# A nanobody against a Paenibacillus larvae spore coat protein

The target is a spore coat protein from Paenibacillus larvae, or possibly one domain of it: MNPSSKSGLTAKELSYITDSMKNEELLTKLYVQGAVESTKPELKQVMDRHARERLKQVEQLNGLFSTFGAQSPSNQ

The starting binder is a 121-residue nanobody: QVQLVESGGGLVQAGGSLRLSCAASGFTFSTEMMRWYRQAPGKEREWVAAILPNGRLTYYADSVKGRFTISRDNAKNTVYLQMNSLKPEDTAVYYCNVVARSGGGEYGDYWGQGTQVTVSA

Modelled complex:
Amino acid sequence: MNPSSKSGLTAKELSYITDSMKNEELLTKLYVQGAVESTKPELKQVMDRHARERLKQVEQLNGLFSTFGAQSPSNQ
Amino acid sequence: QVQLVESGGGLVQAGGSLRLSCAASGFTFSTEMMRWYRQAPGKEREWVAAILPNGRLTYYADSVKGRFTISRDNAKNTVYLQMNSLKPEDTAVYYCNVVARSGGGEYGDYWGQGTQVTVSA
């Protein structure tokens, strides 16, 4: 059964997901800044890896909107 | 084995546009963050733009925001830099960059040979 055929997210559930996505995107930006501006290879590697890992989290959270029939906040 | 080959540079008048390409091979392109840097004569290399694997999350240096757009085509293993409203201060060699693994070893920091962009007043 496709979960998107059920009732949508409650207002609280939507805010938890939305707030979590905003935090993950902020962390992603910080890791990207470190990865692109550092001249130290080890720091670049660590920050690059963390940025890519945060992207996975953002994509998982964004997928919950599709699963439950809600509009993603990054749609704009 | 990692190769990055930039192309699309040239001479353009201020206000003009250029589109750079970077063809990539030797690593799993679709899972890596791709970046553009530039180096003007007598200056340190500086970061310009970055794009995460999903193609949606993009980041820009303040000096190019609103004028440059980074994009990628994971099916073609290619990253692009669309450069609009070019200014003489954009004159530089532009480099494509990735931090990636070749064959499951340790990550390396790989650079292309660069493509020259010259913007005349």

Residues are numbered sequentially along each chain, not by an antibody scheme. Every structure and binding outcome here is computed rather than measured.

The site is largely helical. The target offers hydrophobic side chains at V32, V36, L55 and V58, among charged and polar ones such as E25, K29, K44, Q45, D48, R52 and E59. The nanobody starts with CDR1 over target V32, D48 and R52, much of CDR2 around target L55, and CDR3 beside target K44 and Q45. Each step makes one or more swaps in the baseline, the best design so far.

## CDR3 near target K44 and Q45

The first step combines Y107R and D109L, and predicted affinity comes out far behind the starting design. In CDR3, Y107 lies against target Q45, hydrogen-bonds to it through the backbone, and also bonds to target R52. Binder D109 forms a salt bridge with target K44. The variant cannot be placed reliably, perhaps because it removes an acid and adds a positive charge near basic target residues.

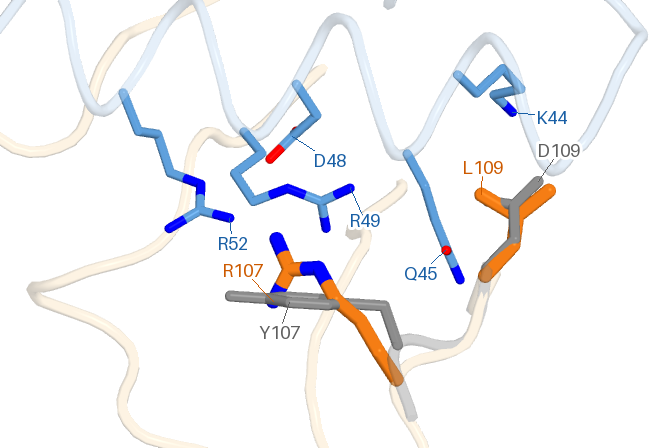
Y107R and D109L overlaid on the earlier pose near target K44, Q45 and R52, with old side chains gray, new ones orange and target residues blue. Each close-up shows one of several predicted models, with close polar atoms joined by dashes; only those that persist from model to model count as bonds in the text.

When V99I and S102G go into CDR3, predicted binding improves. Binder V99 rests on target Q45, whereas the larger isoleucine reaches target K44 and D48. Position 102 makes no lasting contact as serine or glycine. Better packing at 99 is the natural reading, though glycine could also help by loosening the loop. Both swaps enter the baseline.

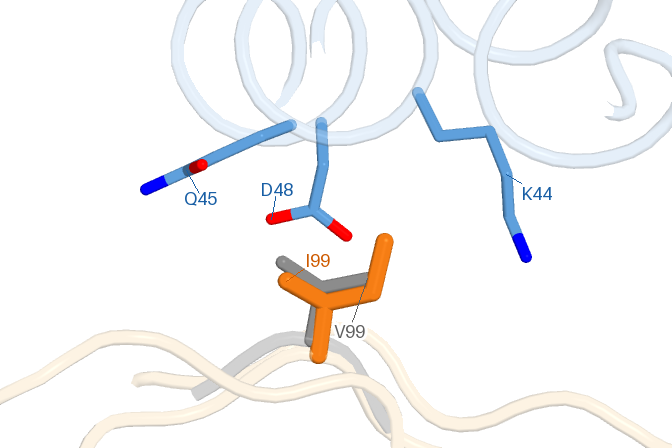
V99I beside target K44, Q45 and D48.

## The surface over target D48 and L55

The bottom line on L52F with R56S is much poorer predicted binding. In CDR2, L52 sits against target L55, while R56 only grazes target N62 and Q76. The variant has no dependable binding mode. I suspect the bulky ring more than the loss of a peripheral arginine, but this step cannot separate them.

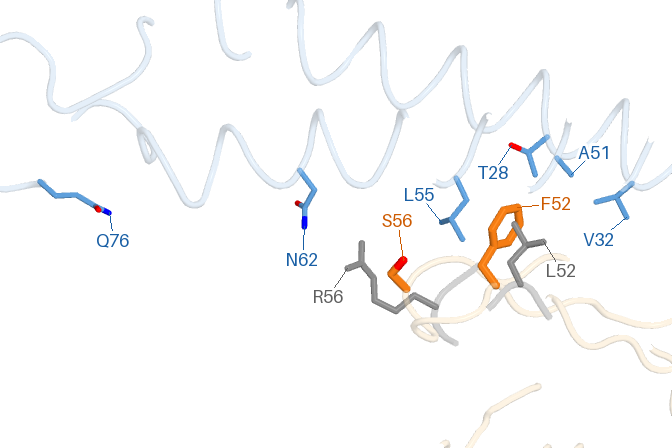
L52F and R56S with target V32, L55, N62 and Q76.

Per the model, I99K probably impairs recognition severely. The binder's isoleucine lies against target K44 and D48, and with lysine no convincing complex emerges. Lysine might seem a good partner for that aspartate, but it would also sit near the target's lysine and bring a charge into a spot that seems to suit nonpolar packing.

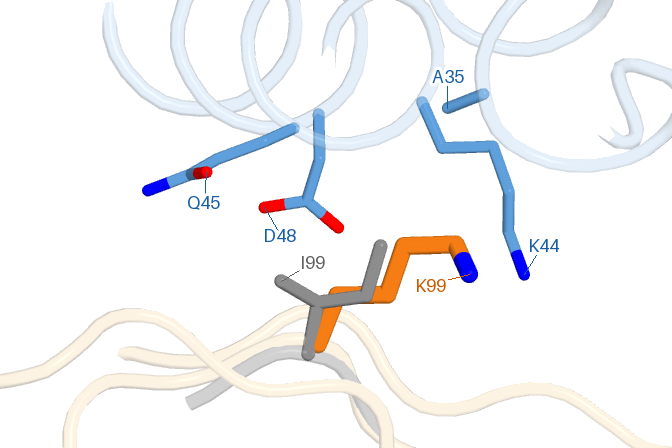
I99K overlaid on the earlier pose, near target K44, Q45 and D48.

L52Y reads as strongly affinity-reducing in the prediction. The baseline has a leucine-to-leucine contact between this CDR2 position and target L55, and the tyrosine variant finds no settled position. A rigid ring with a polar tip may simply not fit, which would agree with the earlier phenylalanine variant.

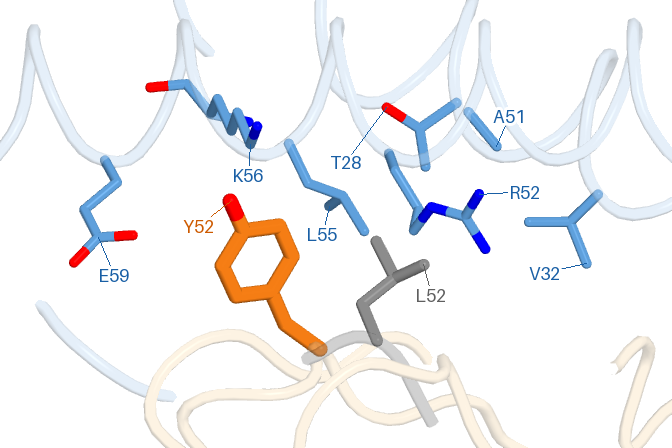
L52Y among target V32, A51, R52 and L55.

Set against the baseline, M33F falls far behind in computed affinity. Binder M33, in CDR1, lies across target V32 and D48. Methionine is slender and can bend to follow a surface, as phenylalanine cannot. A shape mismatch is plausible, although the variant's placement is too uncertain to show one.

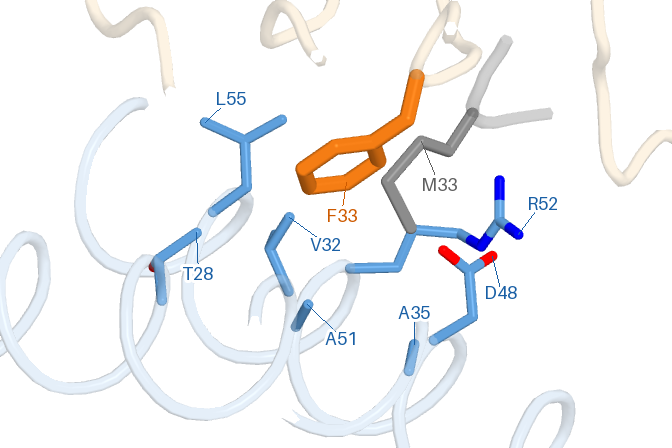
M33F near target V32, A35, D48 and A51.

When L52G is introduced, modelled binding weakens sharply. Glycine removes the CDR2 side chain that meets target L55 and frees the backbone, and the complex is no longer well defined. Since both tyrosine and glycine fare badly, this position appears to need a hydrophobic group of about leucine's size.

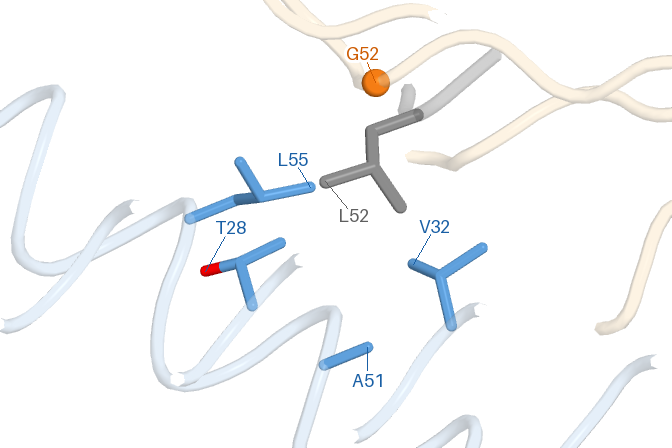
L52G with target T28, V32, A51 and L55.

For E32L with L52I, the upshot is far poorer predicted binding. Binder E32, in CDR1, forms a salt bridge with target R52 while sitting close to the like charge of target D48. Leucine would remove the attraction along with the repulsion. Isoleucine at binder position 52 keeps the volume facing target L55 but moves the branch point. With no trustworthy arrangement to inspect, either swap could be responsible.

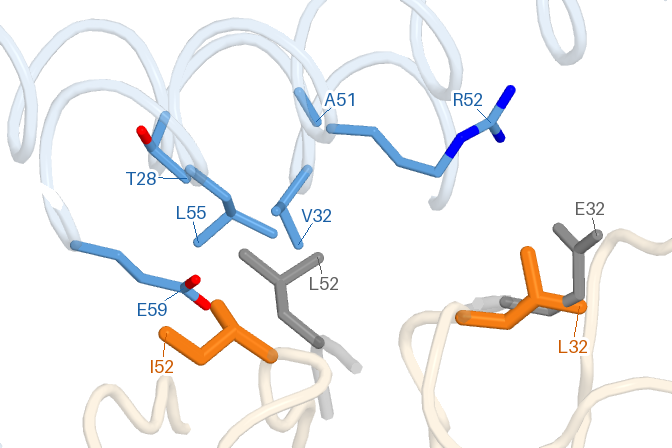
L52I and E32L near target V32, R52 and L55.

## CDR2 and its CDR1 neighbours

The model suggests that A50L probably does serious harm to recognition. Binder A50, in CDR2, just brushes target V32 and V36, so a larger hydrophobic residue might be expected to close the gap. Instead the nanobody loses its defined placement, which suggests there is too little room for leucine.

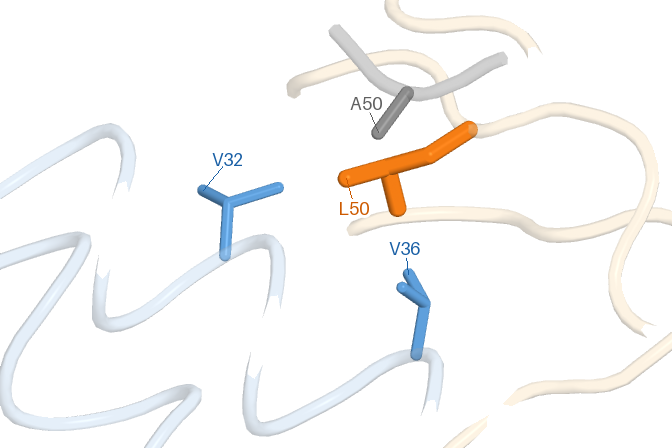
A50L facing target V32 and V36.

E32D with L57I registers as affinity-reducing in the prediction. The shorter acid in CDR1 only skims target R52, and the salt bridge is gone. In CDR2, L57 touches target L55 and V58, whereas isoleucine keeps only the former. Both conservative swaps give up a contact, so both may contribute, and neither is kept.

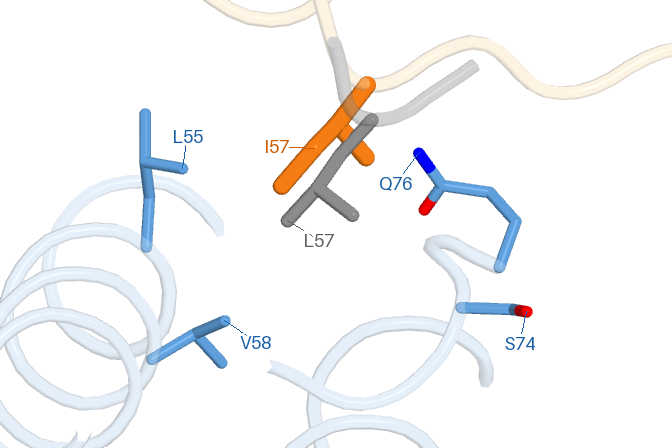
L57I beside target L55 and V58.

The predicted affinity of N54R comes out far below the baseline's. Binder N54, in CDR2, leans on target L55 and hydrogen-bonds to target E59. Arginine could in principle pair with that glutamate, yet no reliable complex forms in the calculation. The compact amide probably suits a distance that arginine overshoots.

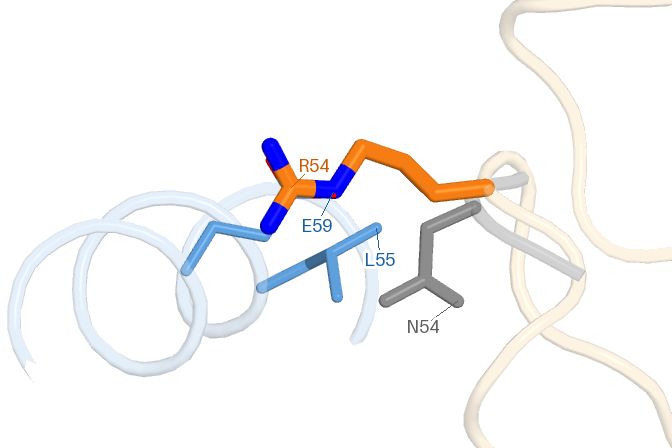
N54R overlaid on the earlier pose, with target L55 and E59.

When R56K and Y59R enter CDR2 together, expected binding is greatly weakened. Binder R56 makes only glancing contact with target N62 and Q76, and lysine preserves its charge. Binder Y59 lies against target K29 and V32, where arginine would replace an aromatic face with a positive charge beside a lysine. That seems the likelier cause, but the swaps are untested separately and the variant's geometry is unresolved.

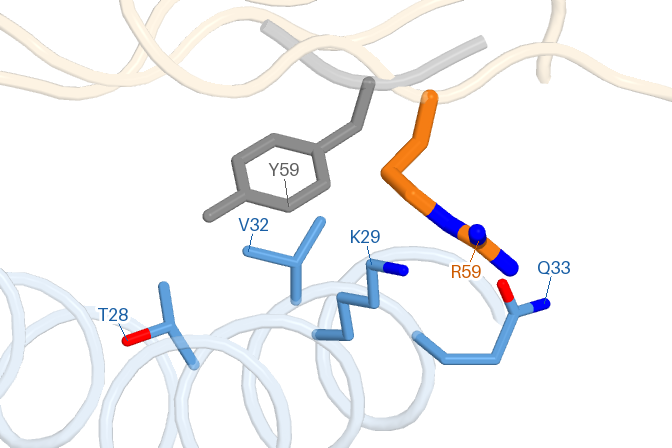
Y59R near target T28, K29, V32 and Q33.

The verdict on Y59F is poorer predicted binding. The phenylalanine still meets target K29 and V32, and there is even new packing elsewhere, of binder R35 against target V36 and binder L52 against target V32. The tyrosine hydroxyl appears to matter, but the contacts do not explain why.

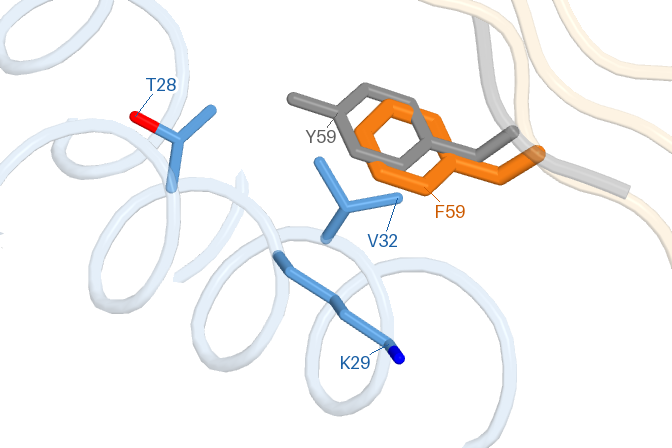
Y59F with target T28, K29 and V32.

By the model's account, M33V probably impairs recognition badly. Valine is short and branched near the backbone, so it is unlikely to span target V32 and D48 as the CDR1 methionine does, and the variant has no clear docking position. Taken with M33F, this suggests that reach and flexibility matter here beyond hydrophobicity alone.

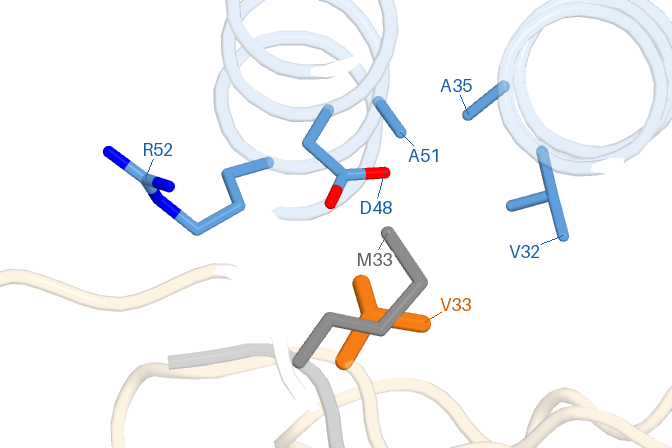
M33V near target V32, A35 and D48.

L57G with Y59R is predicted to be strongly affinity-reducing. Glycine strips away the side chain covering target L55 and V58, while arginine again replaces the ring against target K29 and V32. No credible complex results. Disturbing both CDR2 contacts may be too much, though the cost cannot be apportioned. The baseline still carries only V99I and S102G.

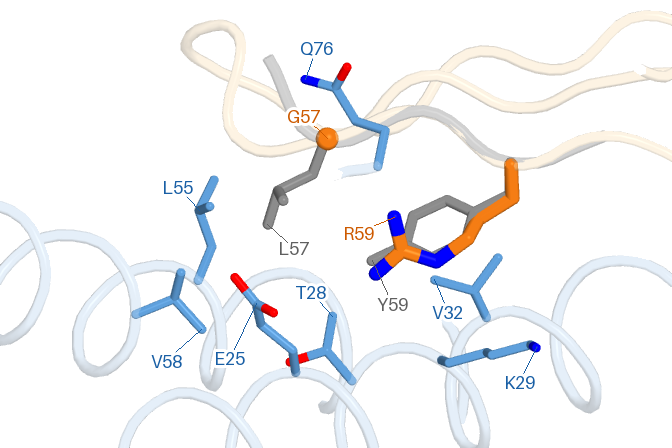
Y59R and L57G overlaid on the earlier pose, near target K29, V32, L55 and V58.

The computed affinity of L57Y comes out ahead of the baseline. Tyrosine keeps leucine's contacts with target L55 and V58, and extends to target E25, lying against it and forming a hydrogen bond. The ring seems to serve the hydrophobic patch while the hydroxyl suits the acid at its edge. This swap is made alone, so it earns the credit, and it joins the baseline.

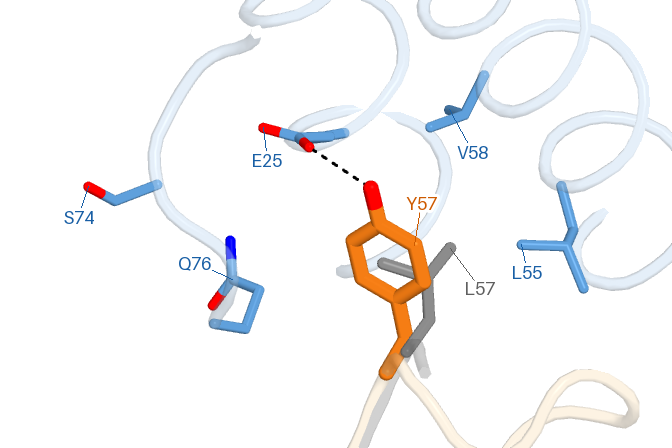
L57Y with target E25, L55 and V58.

## CDR2 and CDR3 together

When Y57L and I99N go into this baseline, predicted binding drops steeply. Leucine at binder position 57 touches only target L55, giving up target E25 and V58. Binder I99 sits against target K44, Q45 and D48, whereas asparagine makes only slight contact with these and target P41. Binder R35 also gains contact with target V36 but comes near the like charge of target K44. Undoing the tyrosine presumably costs something, and the size of the drop suggests that the polar residue at 99 adds to it. Neither swap is kept.

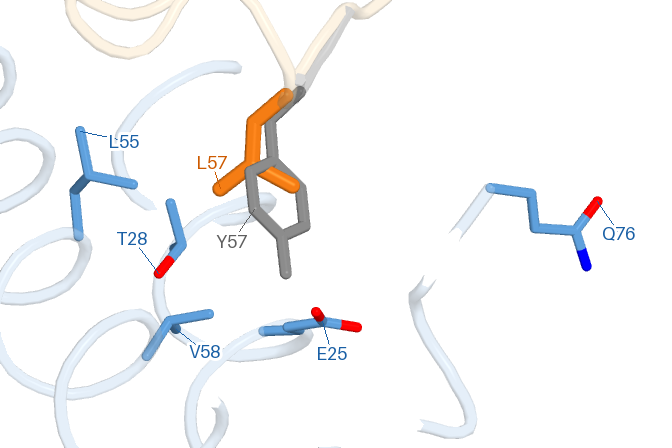
Y57L near target E25, L55 and V58.

## The whole interface

The best design carries L57Y, V99I and S102G. It is predicted to bind far better than the start, with moderate confidence in the modelled interface.

Its sequence is: QVQLVESGGGLVQAGGSLRLSCAASGFTFSTEMMRWYRQAPGKEREWVAAILPNGRYTYYADSVKGRFTISRDNAKNTVYLQMNSLKPEDTAVYYCNVIARGGGGEYGDYWGQGTQVTVSA

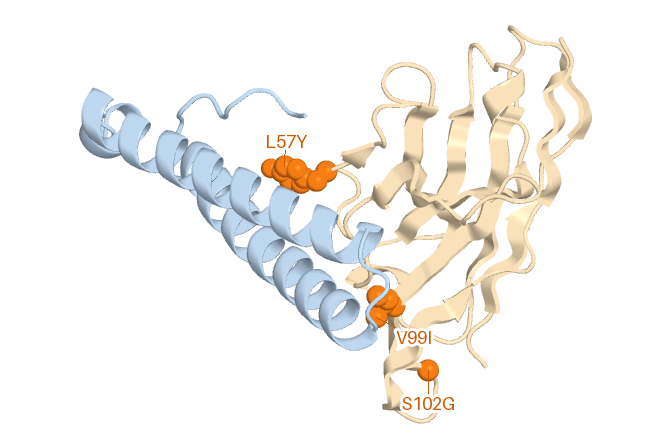
The final complex, with the target pale blue, the binder pale orange and side chains that differ from the start as orange spheres.

The predictions favor a binder that gathers CDR2 around target L55, using leucine at 52, proline at 53 and an asparagine at 54 that also bonds to target E59. They prefer tyrosine at 57, linking that hydrophobic patch to target E25, and tyrosine over phenylalanine at 59, against target K29 and V32.

In CDR1 they favor a flexible methionine at 33 and, on evidence from paired swaps, a glutamate at 32 long enough to reach target R52. In CDR3 they favor isoleucine over lysine at 99, and probably over asparagine, though its advantage over valine is seen only alongside G102. Binder Y107 and D109, tested only together, are best left facing target Q45 and K44.

Other modelled contacts go untested. Binder R35 pairs with target D48 and bonds to the backbone of target A35, while framework Y37 and W47 hold target V36.

The predictions argue against resizing binder positions 33 and 52, crowding position 50, or placing a long basic side chain at 54 or 99 just because a target acid is nearby. Arginine at 59 is also suspect. What they favor is keeping the existing hydrophobic fit and extending it where a side chain can reach a further partner.